Nanobody replacements at a helix and strand surface of a DUF1330 protein

The nanobody covered a charged helical face and the neighbouring arginine-bearing strands of its target, a DUF1330 domain-containing protein from Pleosporales. All structures and outcomes here were predicted, and none was measured.

Target sequence: MPCLPIDYDALAAVSSTHDPSKPIYMLNLWKYRPSAVYASEHAALAGQPCTGREAMDRYITALRPLLPQGVGRIFRSVPIASVIAPKGEEWDLVAINRYPTLEGFREMLESREYRERALPHREAGLEECRLVMLDKME

Starting nanobody: EVQLVESGGGLVQPGGSLTLSCAASGFTVSKYMNAWYRQAPGKKRELVAGIMTSGNTYYMDSVKGRFTISRDNAKNSVYLQMNSLRAEDTAVYYCAAFKPYYVDDDYWGQGTLVTVSS

A model of the two together, with the target as the first chain:
């Protein structure tokens, strides 16, 4: 499955029902492109040719100043095997980040700075992705 | 102990040049992605330039052609050469280091002030 655009309607729906005093956890599943592919309107950001993984490294460096206060990297991993999955589904990275508030996450993701400075690197670097919002079970 | 220490900031006239240095201790700088960020008063911190472990560099649009990031592995240091400085470049500049693959903690310096004024 290709990496799809951000579903802003899904974010709005969660905002109407999520307890604003609770943190959220964002599950990231990434599959890198072999070579990064920048759309022509993002040529100024493309830099030197690079791999998909290197484009995601650029994404991280561009993302850092946009992160809200208190974001934590809870779990980071490299998948070893897909024990139960559709045939051919493989991921290169699995990570979970904790955001203290949904509002902070939404403000970042919806910002012009994110869309213009960080997001193009993510789109260039990922062949497939999932970004899933989680509530921690007690 | 892991540490990044910036130096080389100061007061400079428009059109002038400065070289910022970032000395790393407690880790090998070339095993990390390295970047310079800046924060002007009342503004959000923004990425200025980055250098990957491969040596691949990238820059924000407003500094392309004027700023050059480099790394000296023998001195375990990262540099930002800033030329053709403008008033808009006035900010506190921060050096940072990140592991590739989103794996480990970030390291940040304390910052060095660059003031560009006539």
């Amino acid at each position: 499955m290709p990496c799809l655009p951000i579903d802003y309607d899904a974010l709005a729906a969660v905002s109407s029902t999520h307890d604003p005093s609770k943190p959220i956890y964002m599950l990231n599943l990434w599959k890198y492109r072999p070579s990064a592919v920048y759309a022509s309107e993002h040529a100024a950001l493309a830099g030197q040719p690079c791999t998909g993984r290197e484009a995601m490294d650029r994404y991280i460096t561009a993302l850092r100043p946009l992160l809200p206060q208190g974001v934590g990297r809870i779990f980071r991993s490299v998948p070893i095997a897909s024990v139960i999955a559709p045939k051919g589904e493989e991921w290169d990275l699995v990570a979970i980040n904790r955001y203290p508030t949904l509002e902070g996450f939404r403000e970042m993701l919806e910002s012009r700075e994110y869309r213009e400075r960080a997001l193009p690197h993510r789109e260039a670097g990922l062949e497939e992705c999932r970004l899933v919002m989680l509530d921690k079970m007690e | 102990e892991v540490q990044l220490v910036e130096s080389g900031g100061g007061l400079v006239q428009p059109g002038g040049s400065l070289t910022l240095s970032c000395a790393a201790s407690g880790f090998t700088v070339s095993k990390y992605m390295n970047a310079w960020y800046r924060q002007a008063p009342g503004k959000k911190r923004e990425l200025v330039a980055g250098i990957m472990t491969s040596g691949n560099t990238y820059y924000m649009d407003s500094v392309k052609g004027r700023f050059t990031i480099s790394r000296d592995n023998a001195k375990n240091s990262v540099y930002l050469q800033m030329n053709s400085l403008r008033a808009e470049d006035t900010a506190v500049y921060y050096c940072a280091a990140f592991k590739p693959y989103y794996v480990d903690d970030d390291y940040w310096g304390q910052g060095t002030l660059v003031t560009v004024s006539s």

Residues were numbered sequentially along each chain, not by an antibody scheme. Initially, CDR1, CDR2 and part of the framework lay along target residues E54 to P65, while CDR3 reached toward target Y32, R53, R73 and R76.

1. V103E replaced a CDR3 valine that had no stable contact with the target. Predicted binding was stronger than for the starting design, and the variant became the current lead. The glutamate lay against target R76, where its negative charge probably suited the basic surroundings.

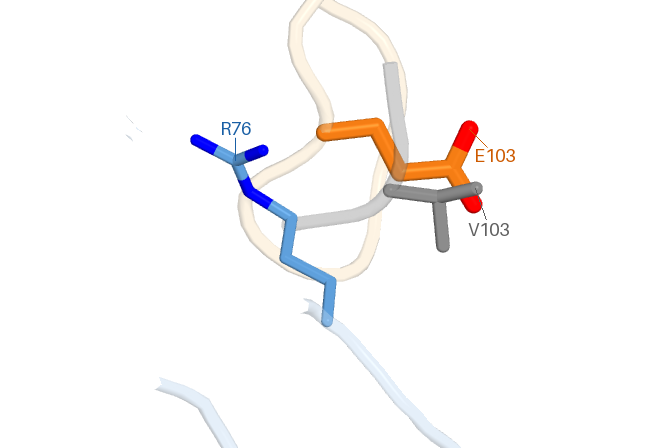
V103E beside target R76, with the old side chain in gray, the new one in orange and the target in blue. Throughout, dashed lines are the polar contacts of just the one model drawn; the discussion ignores those that don't recur across predictions.

2. M33L changed a CDR1 methionine that rested against target D57. The variant ranked far better and became the current lead. Leucine kept that contact and added target T61, suggesting that a shorter, branched hydrophobic side chain fitted the helix more closely.

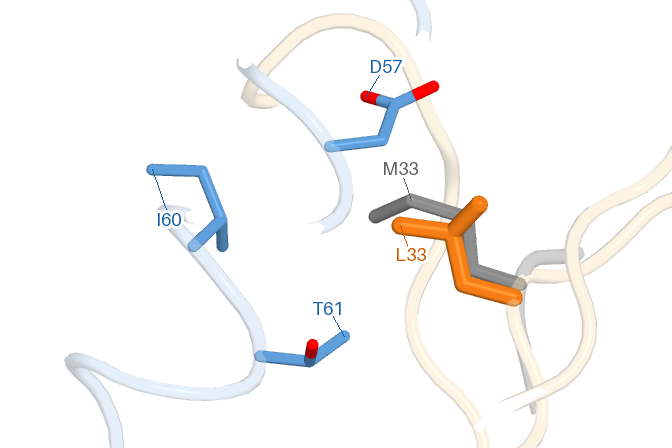
M33L with target D57, I60 and T61.

3. Y58F+Y101W replaced two tyrosines. In CDR2, Y58 touched target R58 and hydrogen-bonded to T61; in CDR3, Y101 touched target R53 and bonded through its backbone to D57. The pair was predicted to bind better and was carried forward. F58 lay against target R58 and T61, while W101 contacted target W30, M56, D57, I60 and L93 and made hydrogen bonds to D57 and R76. Covering this largely nonpolar patch may have helped, although neither replacement was tested alone.

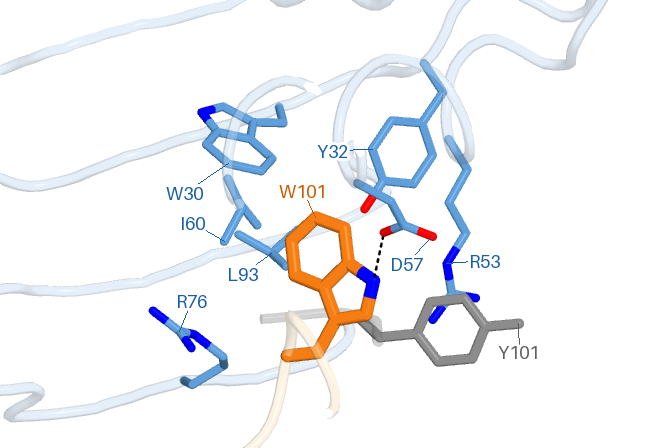
Y101W with target W30, R53, D57, I60, R76 and L93.

4. W101Q removed the tryptophan from that patch. The ranking was about the same, and the current lead kept W101. Glutamine hydrogen-bonded to target Y32 and R53, and binder Y102 regained a contact with target R76, so these interactions apparently offset the lost nonpolar packing.

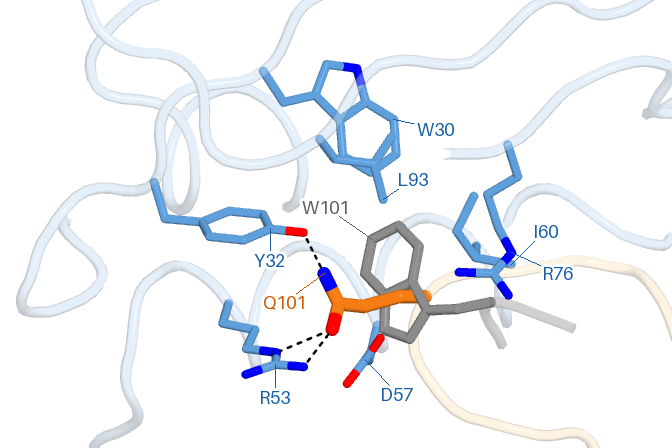
W101Q with target W30, Y32, R53, D57, I60 and L93.

5. K99E reversed the charge of a CDR3 lysine with no persistent target partner. Predicted binding was weaker, and the lysine stayed. The glutamate only grazed target R64, while binder L33 lost target T61 and binder W101 lost target D57. The cost may have been indirect, through a shift in the loop.

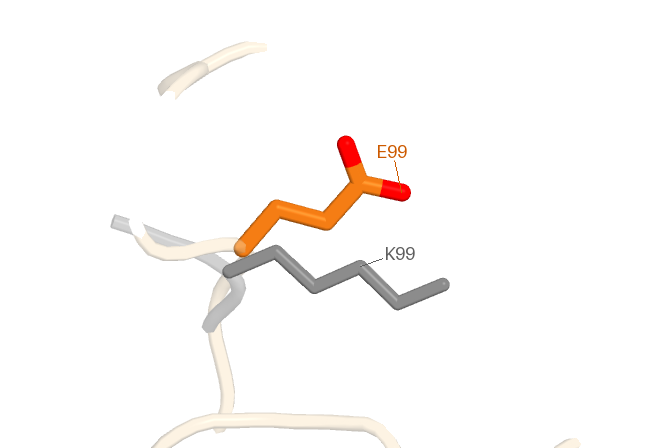
K99E, with no target residue near enough to be drawn.

6. Y102H altered a CDR3 residue whose backbone hydrogen-bonded to target R73. The variant ranked about level with the current lead and was not adopted. Histidine made only glancing contact with target R73 and R76, suggesting that the tyrosine was not essential.

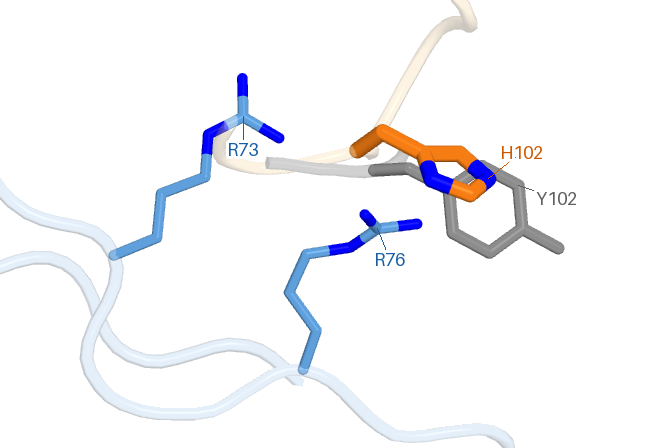
Y102H with target R73 and R76.

7. M52S+E103P replaced a CDR2 methionine lying against target E54 and R58, and a glutamate that by then just brushed target R73. The variant was predicted to bind worse and was dropped. Serine scarcely reached target D57, proline rested on target R73, and binder L33 and W101 lost helix contacts. Either the reduced bulk or the constrained loop could have been responsible.

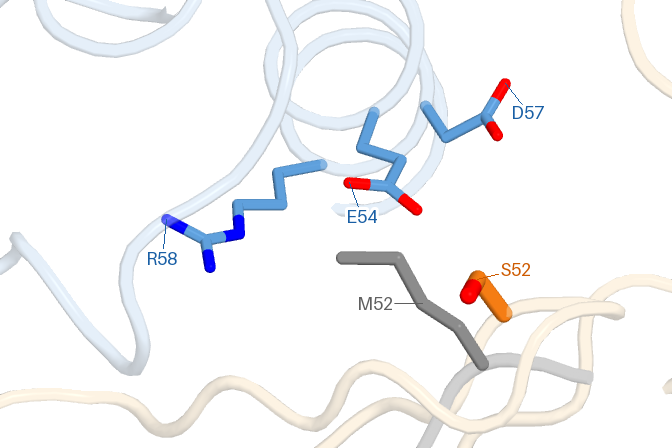
M52S with target E54, D57 and R58.

8. F58M+F98L+W101Q exchanged three aromatic residues: F58 on target R58 and T61, F98 of CDR3 on target T61 and R64, and W101 on the nonpolar patch. The combination ranked better and became the current lead. M58 added target H121, L98 added target I60, and Q101 again bonded to target Y32 and R53. Because W101Q alone had been neutral, a better fit of the aliphatic side chains was a plausible cause, but their contributions were not separated.

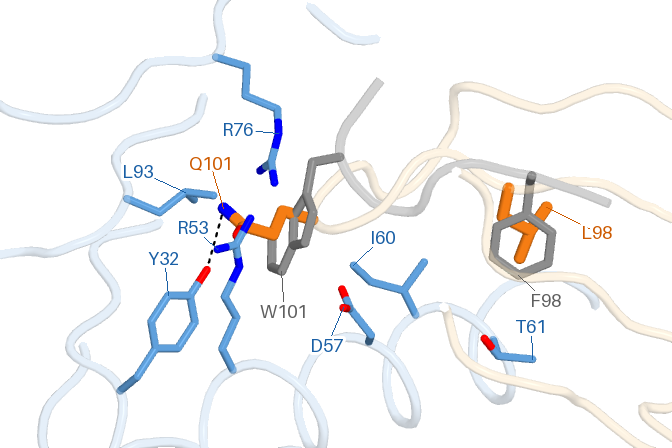
F98L+W101Q with target Y32, R53, D57, I60, T61 and R76.

9. M52E+L98I+D104E changed three contacting residues. M52 spanned target E54, D57, R58 and T61; L98 touched target I60, T61 and R64; and D104 of CDR3 touched target G72 and formed a salt bridge with R73. Predicted binding was far weaker, and none was kept. E52 paired with target R58, but I98 retained only target R64, E104 lacked the salt bridge, and CDR2 lost its hydrogen bonds to target E54. The new ion pair probably could not make up for reduced contact along the helix.

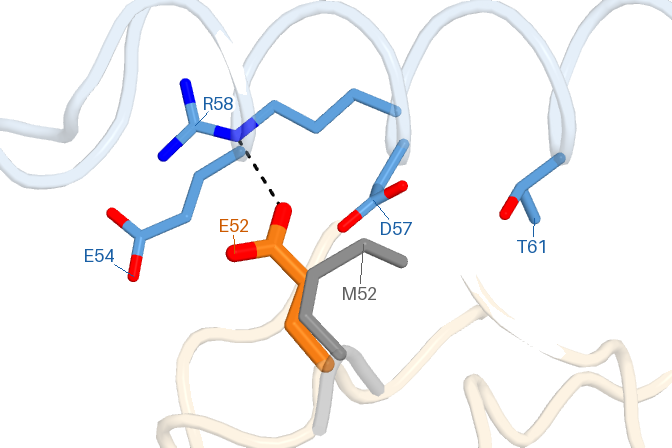
M52E with target E54, D57, R58 and T61.

10. L98E put an acid in place of the leucine on target I60, T61 and R64. It ranked worse, so leucine remained. Glutamate traded all three contacts for a salt bridge with target R73, implying that nonpolar packing was worth more here than charge pairing.

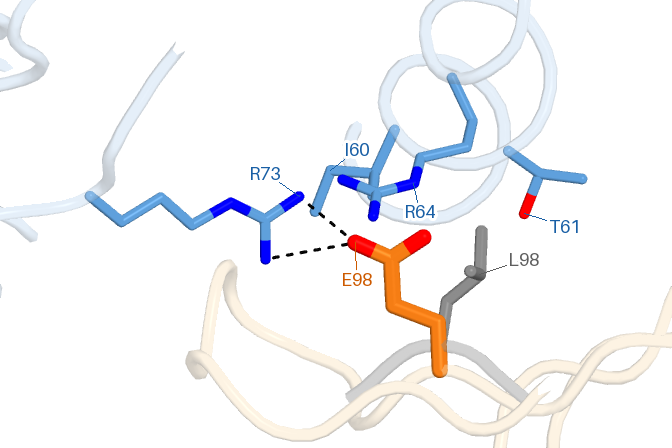
L98E with target I60, T61, R64 and R73.

11. Y102N removed a ring that now lay against target R73 and R76. Predicted binding was essentially unchanged, and the current lead stood. Asparagine still touched target R76, and contacts gained elsewhere, including binder L33 with target I60, may have compensated for the ring.

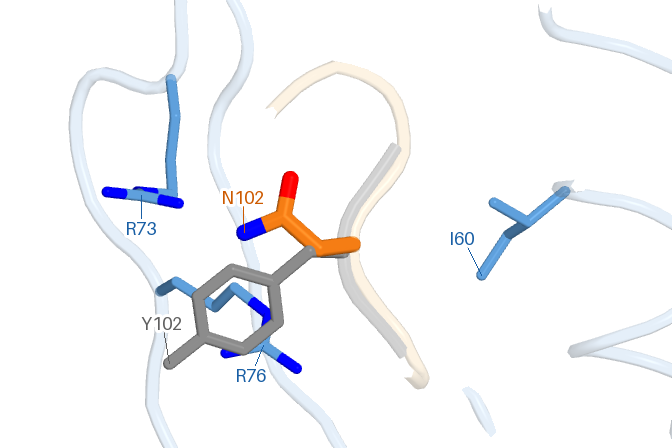
Y102N with target I60, R73 and R76.

12. L33R+G50E+Q101Y replaced the leucine on target D57, a CDR2 glycine with no stable contact, and the glutamine bonded to target Y32, R53, D57 and R76. The variant ranked far worse and was discarded. It could not be placed reliably on the target, so no contacts explained the result. Two bulky charged residues near the helix may have disrupted the fit.

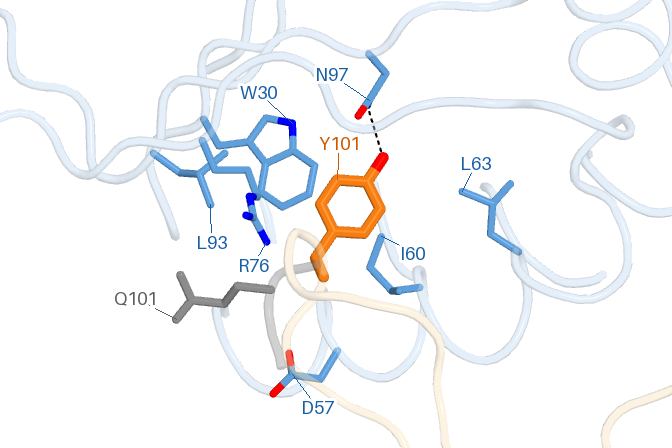
Q101Y with target W30, D57, I60, L63, R76, L93 and N97.

13. E103D shortened a glutamate that, in the current lead, touched target L63 and hydrogen-bonded to N97. The ranking hardly moved, and E103 was retained. Aspartate formed a salt bridge with target R76 and a backbone hydrogen bond to R73, suggesting that either acid could find partners here.

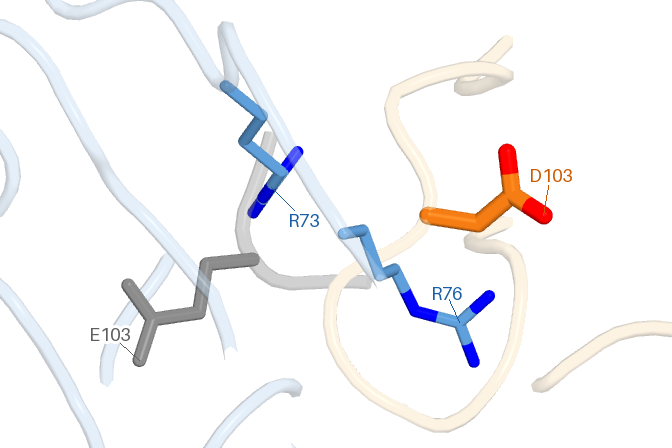
E103D with target R73 and R76, the old binder overlaid on the new pose.

14. L33R+D104M+D105Y replaced the leucine on target D57, the aspartate paired with target R73, and an adjacent aspartate that only skimmed that arginine. The variant was predicted to bind worse and was set aside. R33 kept target D57 and hydrogen-bonded to T61, M104 touched target G72 and R73 without polar bonds, and Y105 found no stable partner. Binder L98 and Q101 also lost contacts. A more positive binder may have suited this arginine-rich surface less well.

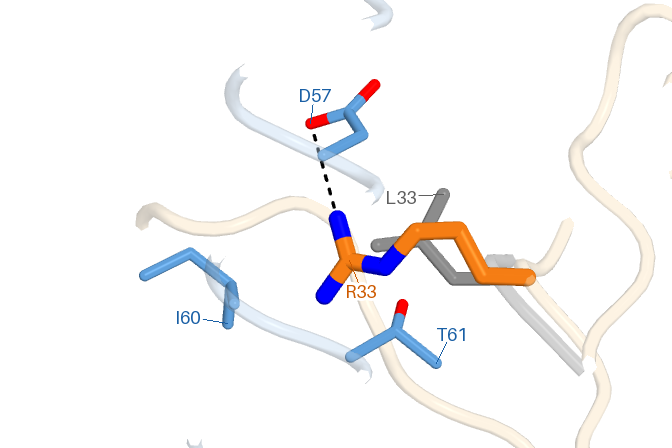
L33R with target D57, I60 and T61.

15. Y102D substituted an acid for the tyrosine against target R73 and R76. Predicted binding was similar, and the tyrosine stayed. Aspartate formed salt bridges with both arginines, perhaps balanced by the loss of ring packing and the cost of stripping water from the charges.

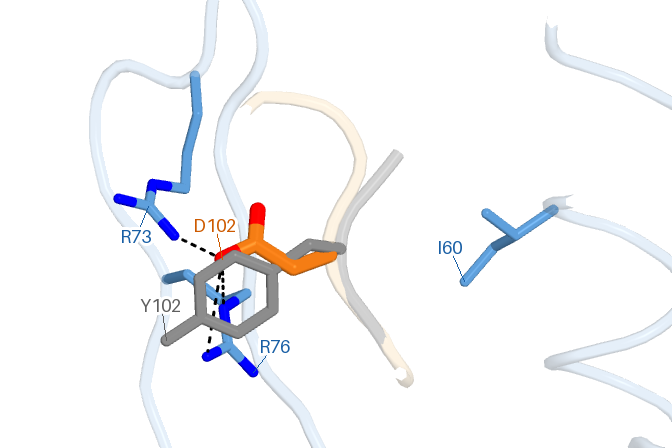
Y102D with target I60, R73 and R76.

16. G50N+Q101D+D104H changed the noncontacting glycine, the glutamine bonded to target Y32 and R53, and the aspartate paired with target R73. Predicted binding was far weaker, leaving the current lead in place. N50 hydrogen-bonded to target T61, but D101 only grazed target R73 and R76, H104 had no lasting contact, and binder M52 lost target E54 and R58. Loss of the CDR3 polar network was a likely contributor, although no single replacement could be blamed.

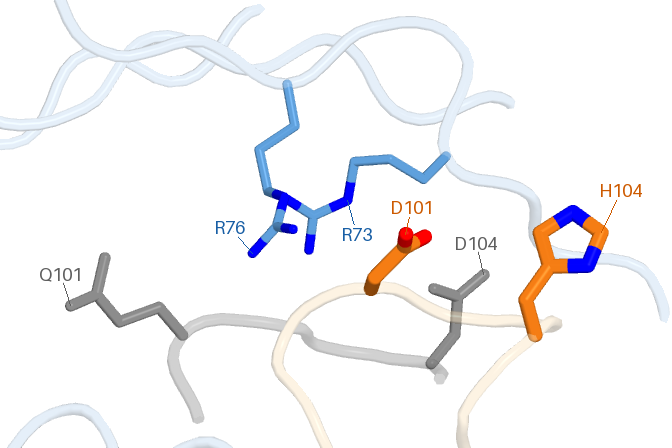
Q101D+D104H with target R73 and R76, the old binder overlaid on the new pose.

17. D104E lengthened the aspartate that touched target G72 and held R73 through a salt bridge and a hydrogen bond. It ranked about the same and was not adopted. Glutamate simply rested against target R73, so those bonds appeared dispensable. This pointed to M52E, L98I or the combination as the source of the loss in variant 9.

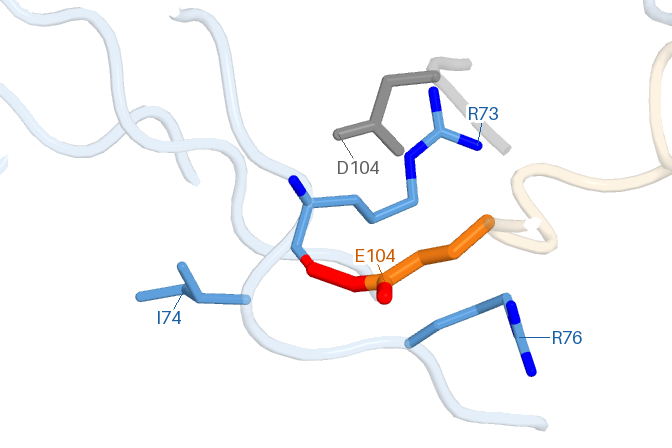
D104E with target R73, I74 and R76, the old binder overlaid on the new pose.

The best design was variant 8, which carried M33L+Y58M+F98L+Y101Q+V103E relative to the start. It ranked far better than the starting nanobody, and its interface was predicted with confidence.

Final nanobody: EVQLVESGGGLVQPGGSLTLSCAASGFTVSKYLNAWYRQAPGKKRELVAGIMTSGNTMYMDSVKGRFTISRDNAKNSVYLQMNSLRAEDTAVYYCAALKPQYEDDDYWGQGTLVTVSS

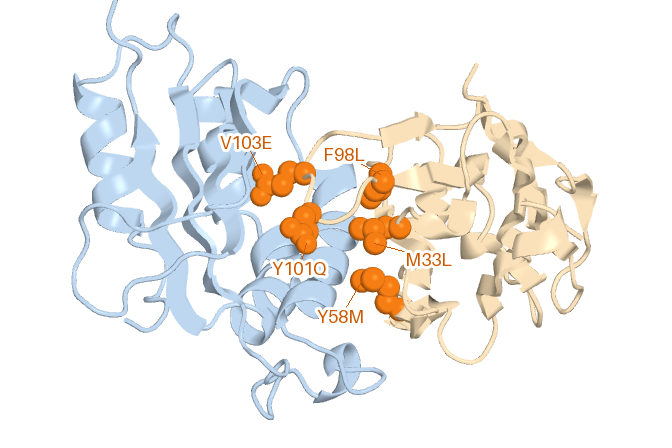
The final complex, with the target in pale blue, the binder in pale orange and side chains differing from the start as orange spheres.

Overall, the predictions favored aliphatic side chains against the target helix from E54 to R64: leucine at binder positions 33 and 98, and methionine at 52 and 58. Single replacements supported the leucines, whereas evidence for the methionines came only from combinations. Framework Y37, E46 and L47 also met the target but were never varied.

In CDR3, the predictions favored an acid at 103, near the target's basic strands, and either glutamine for hydrogen bonding or tryptophan for packing at 101. Position 104 accepted either acid, and 102 accepted tyrosine, histidine, asparagine or aspartate. They disfavored glutamate at 98 or 99, along with combinations that enlarged G50, replaced M52, put arginine at 33 or removed the acid at 104. Despite the target's many arginines, a new salt bridge was not enough to strengthen predicted binding, and variants that gained one while giving up helix packing ranked worse.